The target is a bacterial deoxyuridine 5'-triphosphate nucleotidohydrolase protein, possibly a single domain of it.

Target sequence: MEQKQVKLMDIALARSGDKGNGSNVGVIARSPEIYAFLDKELTAARVADHFSEIALGGVTRYDLPNLNAFNFLLEESLGGGGTETLITDAQGKVHGLALLHMEVNIDESLLSTIKHD

The site is mostly strand, including the target's Leu13 to Gly17, Gly26 to Ala29 and Asn68 to Asn71. Loops contribute Lys19, Asn66 and Leu67, and a helix adds Pro32. The binder is a nanobody, numbered sequentially along its chain.

Starting design: QVQLVESGGGLVQAGGSLRLSCAASGLDLDFSLLGWFRQAPGKEREFVAAIIGAGFTDYADSVKGRFTISRDNSKNTQYLQMNSLKPEDTAVYYCAAAELFTGVDPSSFDYWGQGTQVTVSS

Every structure and outcome here comes from prediction, and none is measured. Each trial modifies the incumbent, the best design so far, and is compared with it.

## Trial 1: Positions 30, 53 and 56

Do D30L, G53T and F56L together enhance predicted binding? No, they reduce it sharply, and no reliable complex emerges. The binder's Asp30 and Gly53 only graze the target, whereas its Phe56 rests against the target's Ile28, Ser31, Pro32, Leu67 and Asn68. Losing that ring is a plausible cause, though this trial cannot separate the substitutions.

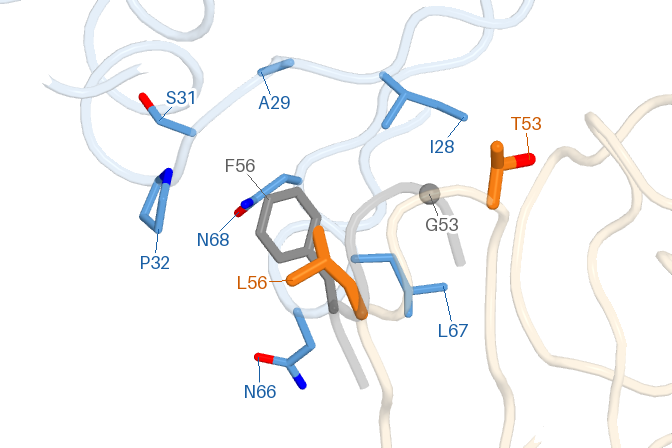
F56L and G53T near the target's Ile28, Pro32 and Leu67, with old side chains gray, new ones orange and target residues blue. Here and below, any dashes link polar atoms that lie close in one sampled model; only those that persist from model to model count as bonds in the text.

## Trial 2: Position 56

If you tried F56L alone, what would you anticipate? Predicted binding declines steeply, again without a dependable pose, so this substitution is enough to unsettle the starting design. Leucine is hydrophobic too, but it probably cannot cover the patch from the target's Ile28 to Pro32 and Leu67 as a broad, flat ring does.

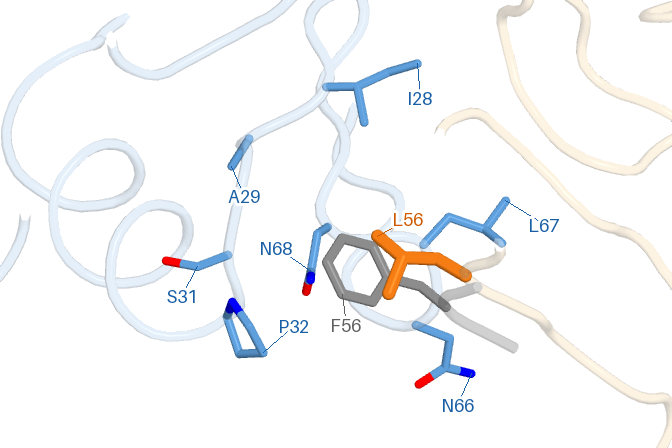
F56L beside the target's Ile28, Ser31, Pro32, Leu67 and Asn68.

## Trial 3: Positions 31, 58 and 103

On a budget that covers only predicted improvements, does F31L with D58N and G103L qualify? It doesn't; modelled binding drops heavily and the placement becomes uncertain. The binder gives up Phe31's ring, which lies across the target's Leu13, Ala14, Arg15, Gly26 and Ile28. It also neutralizes Asp58, which hydrogen-bonds to the target's Asn66, and adds bulk near the target's Leu64. Any of these could be responsible.

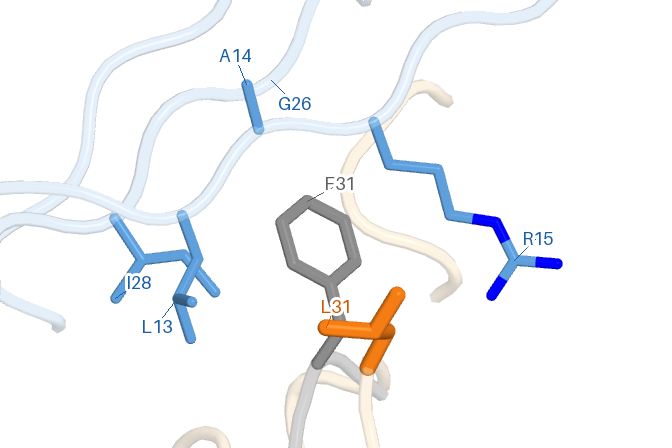
F31L beside the target's Leu13, Arg15, Gly26 and Ile28.

## Trial 4: Positions 58, 100 and 102

Do D58K, L100G and T102S make a better, worse or equivalent binder? A far worse one is predicted, with no trustworthy pose. In the incumbent, Leu100 sits against the target's Ser16 and Gly17 and makes a backbone hydrogen bond to Lys19. Glycine removes that side chain and may loosen CDR3. The charge reversal beside the target's Asn66 is another suspect, while the binder's Thr102 has little contact to lose.

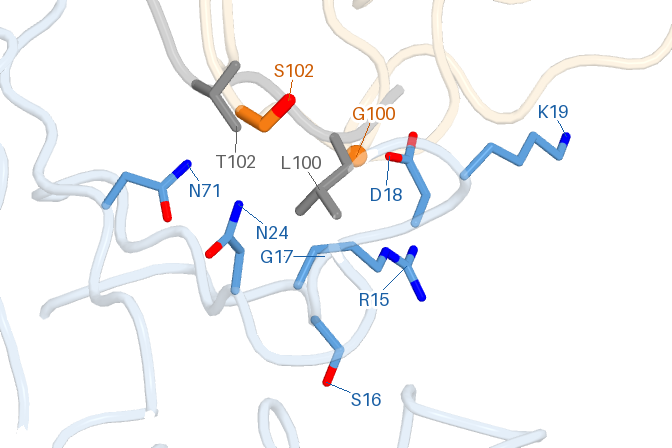
L100G and T102S near the target's Ser16, Gly17, Lys19 and Asn71.

## Trial 5: Positions 52, 100 and 107

Does combining I52L, L100I and S107G raise, lower or preserve predicted binding? It raises it, and this variant becomes the incumbent. The binder's Ile100 keeps leucine's contacts and also packs against the target's Arg15 and Lys19, perhaps because its branching suits this strand. Leu52 meets the target's Ile28 and Leu67 just as isoleucine does, and position 107 makes no lasting contact either way.

The gain comes although the binder's Asp28 loses its salt bridge to the target's Arg15 and its Phe31 leaves Gly26. No single substitution can be credited.

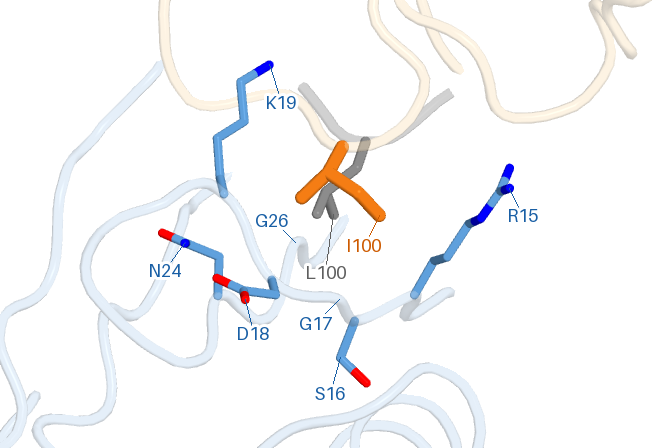
L100I beside the target's Arg15, Ser16, Gly17 and Lys19.

## Trial 6: Position 54

Does A54F enhance predicted binding? Yes, it does, and it is carried forward. Alanine at this CDR2 position has no consistent contact, while phenylalanine reaches the target's Leu13, Ile28, Ala29 and Arg30. The ring probably helps by burying nonpolar surface that alanine leaves uncovered. Elsewhere, the binder's Ile100 trades contact with the target's Arg15 for Asn24.

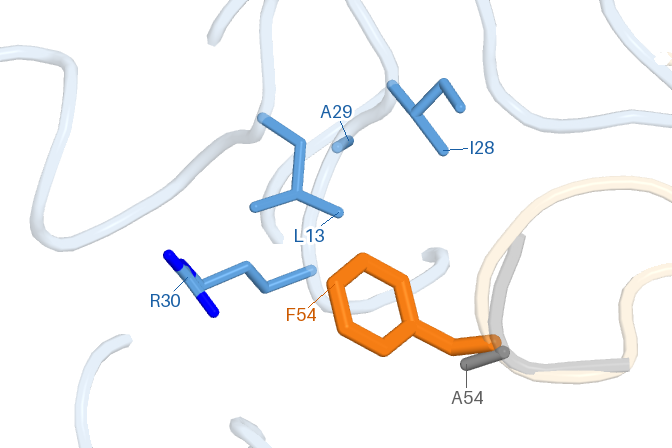
A54F beside the target's Leu13, Ile28, Ala29 and Arg30.

## Trial 7: Positions 52, 53 and 57

What would you anticipate from L52V, G53L and T57V? A large decline in predicted binding, with no convincing complex. Valine shortens the binder side chain that meets the target's Ile28 and Leu67. Leucine may crowd the spot where the binder's Gly53 brushes Ile28, and Thr57, at the edge of the interface, loses its hydroxyl. Their separate effects are unknown.

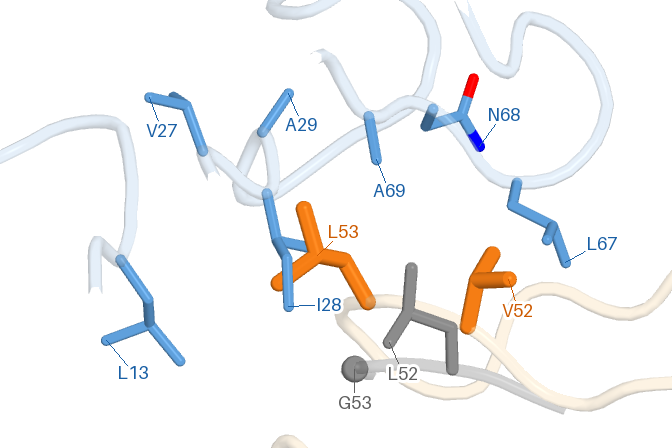
G53L and L52V, with the variant laid onto the earlier design's pose, near the target's Ile28, Ala29 and Leu67.

## Trial 8: Position 34

If only predicted gains earn a place, does L34M qualify? It doesn't; modelled binding is about flat, and the incumbent stays. Neither residue at this CDR1 position holds a contact with the target, which fits a neutral hydrophobic swap. The binder's Ile100 shifts from the target's Asn24 back to Arg15.

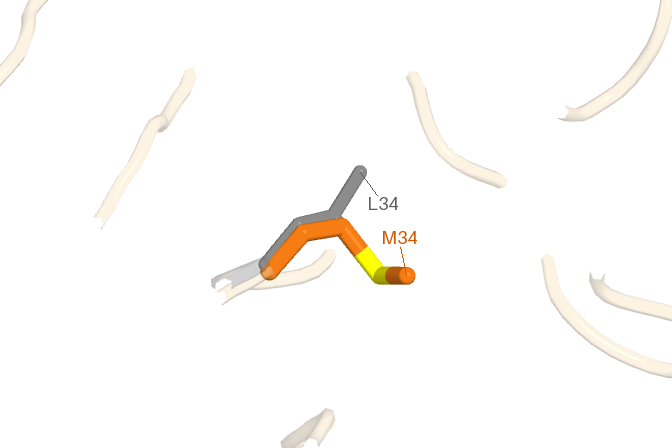
L34M, with no target residue close enough to draw.

## Trial 9: Positions 32 and 108

Is the binder better, worse or equivalent with S32A and S108D? It is predicted to be better, and both are kept. Position 32 stays clear of the target. The incumbent's Ser108 only skims the target's Lys19, whereas Asp108 makes a backbone hydrogen bond to it. Negative charge near that lysine may also help, although Asp108 forms no salt bridge.

The binder's Phe101 gains the target's Val27, and its Ile100 gains Arg15 while losing its packing against Lys19 and Asn24. Either substitution could drive the improvement.

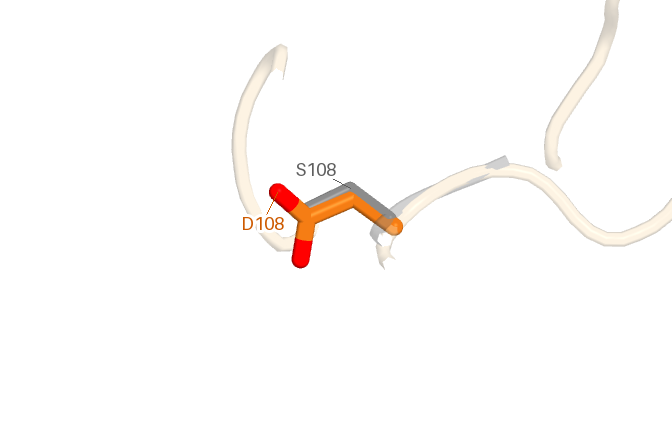
S108D, with no target residue near enough to be shown.

## Trial 10: Positions 28 and 110

Do D28Y and D110Y raise, lower or preserve predicted binding? They lower it, and the incumbent stands. In that design, Asp28 once again forms a salt bridge with the target's Arg15, and Asp110 forms one with Lys19. The uncharged tyrosines make neither and contribute hardly any contact. The binder's Ile100 and Thr102 also lose interactions with Lys19, and its Phe101 leaves Val27. These basic target residues appear to prefer acidic partners.

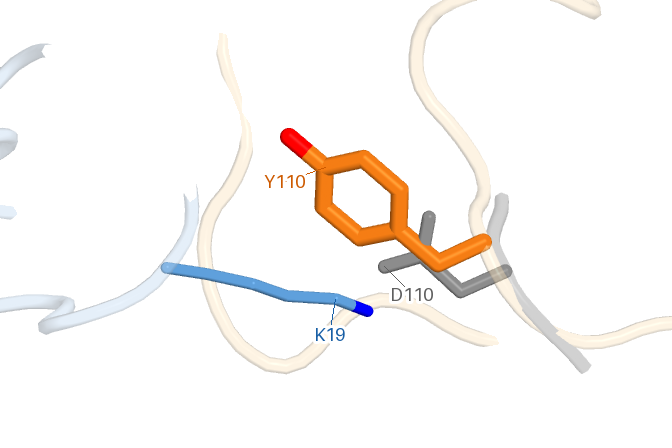
D110Y beside the target's Lys19.

## Trial 11: Positions 31, 100 and 103

Do F31M, I100L and G103N enhance predicted binding? No, they reduce it greatly. The binder's Met31 retains only the target's Leu13, giving up Ala14, Arg15, Gly26 and Ile28. Leu100 matches isoleucine's contacts, and Asn103, like glycine, just grazes the target's Leu64. The salt bridge to Arg15 and the backbone hydrogen bond from the binder's Phe101 to Asn71 also disappear. The missing ring is the likeliest cause, though it is not isolated.

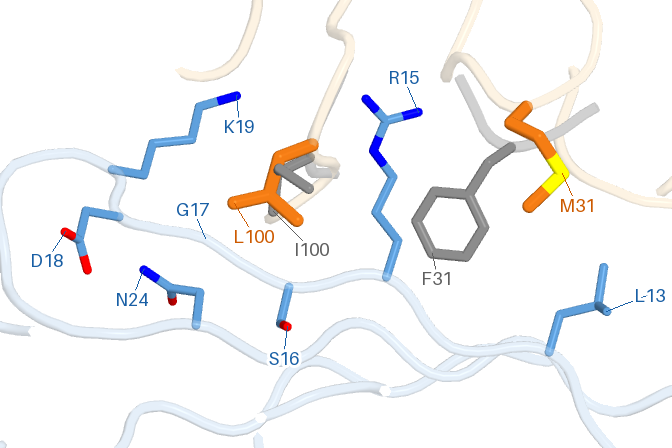
I100L and F31M near the target's Leu13, Arg15, Ser16 and Gly17.

## Trial 12: Position 102

If you tried T102K, what would you expect? Essentially no change in predicted binding, so threonine stays. Lysine keeps the contact with the target's Lys19 and extends to Tyr62 and Asn71. Placing a positive charge near Lys19 may offset the added packing.

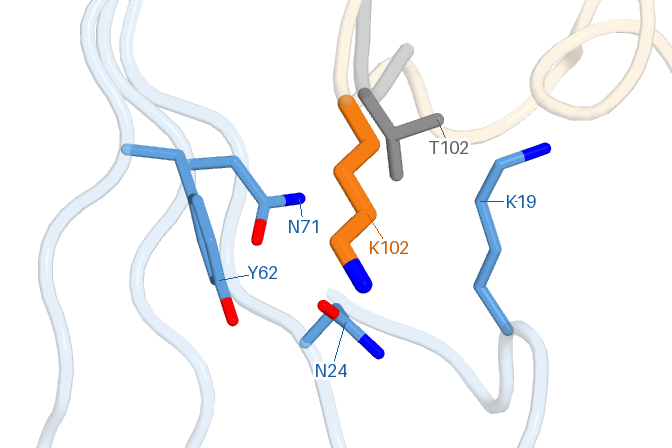
T102K beside the target's Lys19, Asn24, Tyr62 and Asn71.

## Trial 13: Position 56

With room only for predicted improvements, does F56N qualify? It doesn't; computed binding goes down. Asparagine hydrogen-bonds to the backbone of the target's Leu67 and still touches Leu67 and Asn68, but it abandons Ile28, Ser31 and Pro32. The binder's Phe101 also loses its bond to Asn71. A new hydrogen bond apparently cannot replace the ring's coverage. The penalty is milder than for F56L, but the surrounding design differs too.

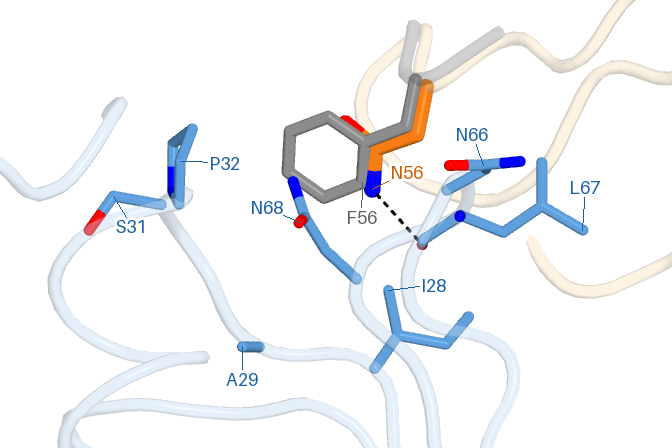
F56N beside the target's Ile28, Pro32, Leu67 and Asn68.

## Trial 14: Positions 53, 56 and 102

Do G53L, F56I and T102Y give a better, worse or equivalent binder? A much worse one is predicted, and the model settles on no reliable placement. The binder again loses its ring at 56 and gains bulk at 53, beside the target's Ile28, now with a tyrosine replacing the threonine against Lys19. The result agrees with earlier losses at 56 without singling out a cause.

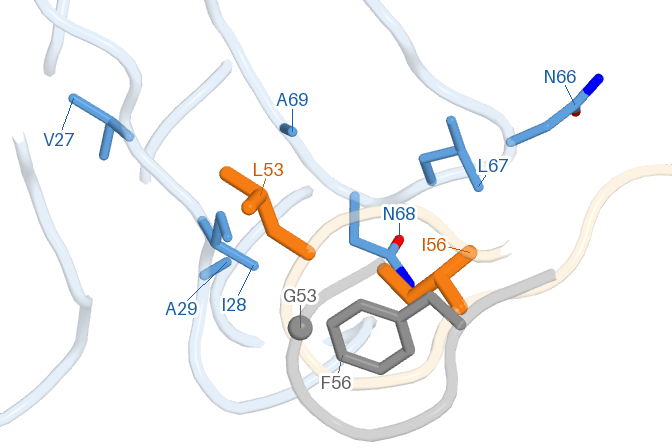
F56I and G53L, with the variant laid onto the earlier design's pose, near the target's Ile28, Leu67 and Asn68.

## Trial 15: Position 104

Does V104I raise, lower or preserve predicted binding? It roughly preserves it, and the incumbent remains. Valine brushes the target's Leu67, and isoleucine brushes Leu64 as well, without packing firmly on either. The binder's Thr102 gains contact with the target's Asn71 as its Phe101 loses the hydrogen bond there, suggesting that this bond is not essential.

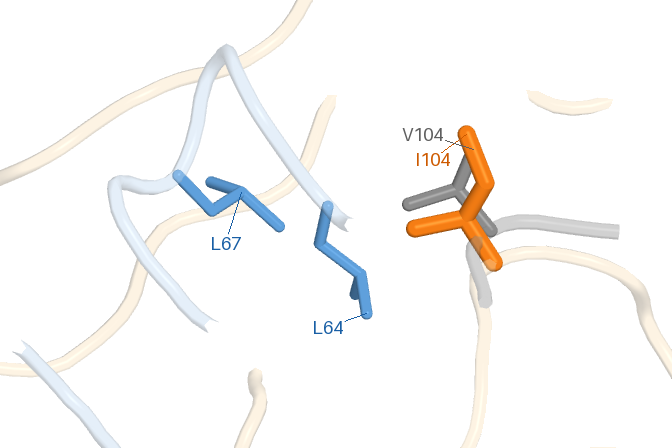
V104I near the target's Leu64 and Leu67.

## Trial 16: Positions 28, 54 and 58

Do D28L, F54L and D58E enhance predicted binding? No, they reduce it. The binder's Leu28 cannot form the salt bridge to the target's Arg15, and Leu54 keeps Leu13 and Arg30 but misses Ile28 and Ala29. Glu58 preserves aspartate's contacts, making it the least likely cause. Elsewhere, the binder's Phe31 leaves the target's Gly26 and its Phe101 loses the Asn71 bond, while Ile100 gains packing against Lys19.

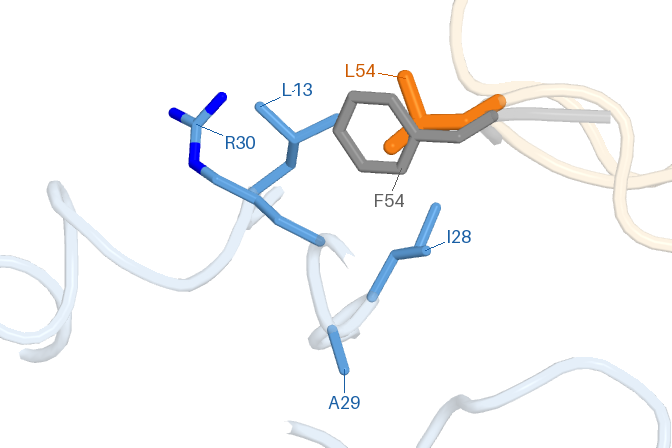
F54L beside the target's Leu13, Ile28, Ala29 and Arg30.

## Trial 17: Position 103

What outcome would you anticipate from G103Y? A decline in predicted binding, so glycine stays. Tyrosine turns a glancing contact with the target's Leu64 into real packing and adds a backbone hydrogen bond to Asn71. The binder's Asp28, Leu33 and Phe56 gain contacts too. However, its Phe31 loses the target's Gly26 and Ile28, and its Ile100 loses Arg15. The added bulk may shift the binder away from more valuable packing.

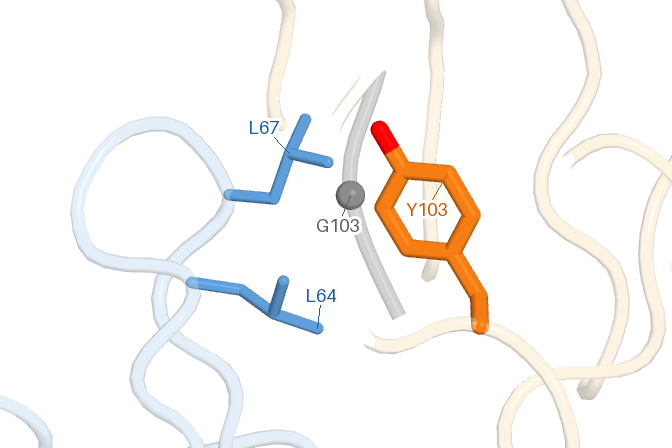
G103Y, with the old binder laid onto the new pose, near the target's Leu64 and Leu67.

## What the predictions favor

The best design comes from trial 9 and carries S32A, I52L, A54F, L100I, S107G and S108D. Its interface is modelled with confidence, and it is predicted to bind far better than the starting design.

Final design: QVQLVESGGGLVQAGGSLRLSCAASGLDLDFALLGWFRQAPGKEREFVAAILGFGFTDYADSVKGRFTISRDNSKNTQYLQMNSLKPEDTAVYYCAAAEIFTGVDPGDFDYWGQGTQVTVSS

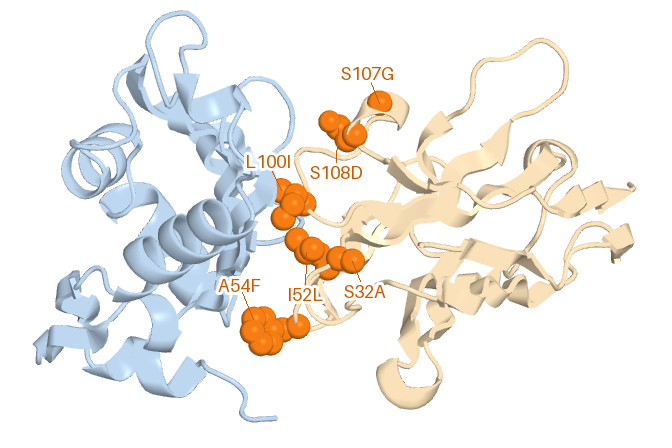
The whole final complex, with the target pale blue, the binder pale orange and side chains that differ from the start as orange spheres.

The predictions favor broad aromatic coverage around the target's Ile28, which the binder's Phe31, Phe54, Phe56 and Phe101 all touch. Single substitutions support the rings at 54 and 56. The evidence at 31 comes from combinations, and 101 is never varied. Branched hydrophobic side chains suit position 52, against the target's Ile28 and Leu67, and position 100, along Arg15 to Gly17.

Around this core, the favored design has aspartates at 28 and 110 to pair with the target's Arg15 and Lys19, at 108 near Lys19, and at 58 to hydrogen-bond with Asn66. Binder positions 34, 102 and 104 tolerate the single swaps tried, without a predicted gain.

The predictions argue against replacing the rings with smaller or nonaromatic side chains, giving up the salt bridges, or adding bulk at the binder's Gly103. The same may hold for its Gly53, although that position changes only alongside others.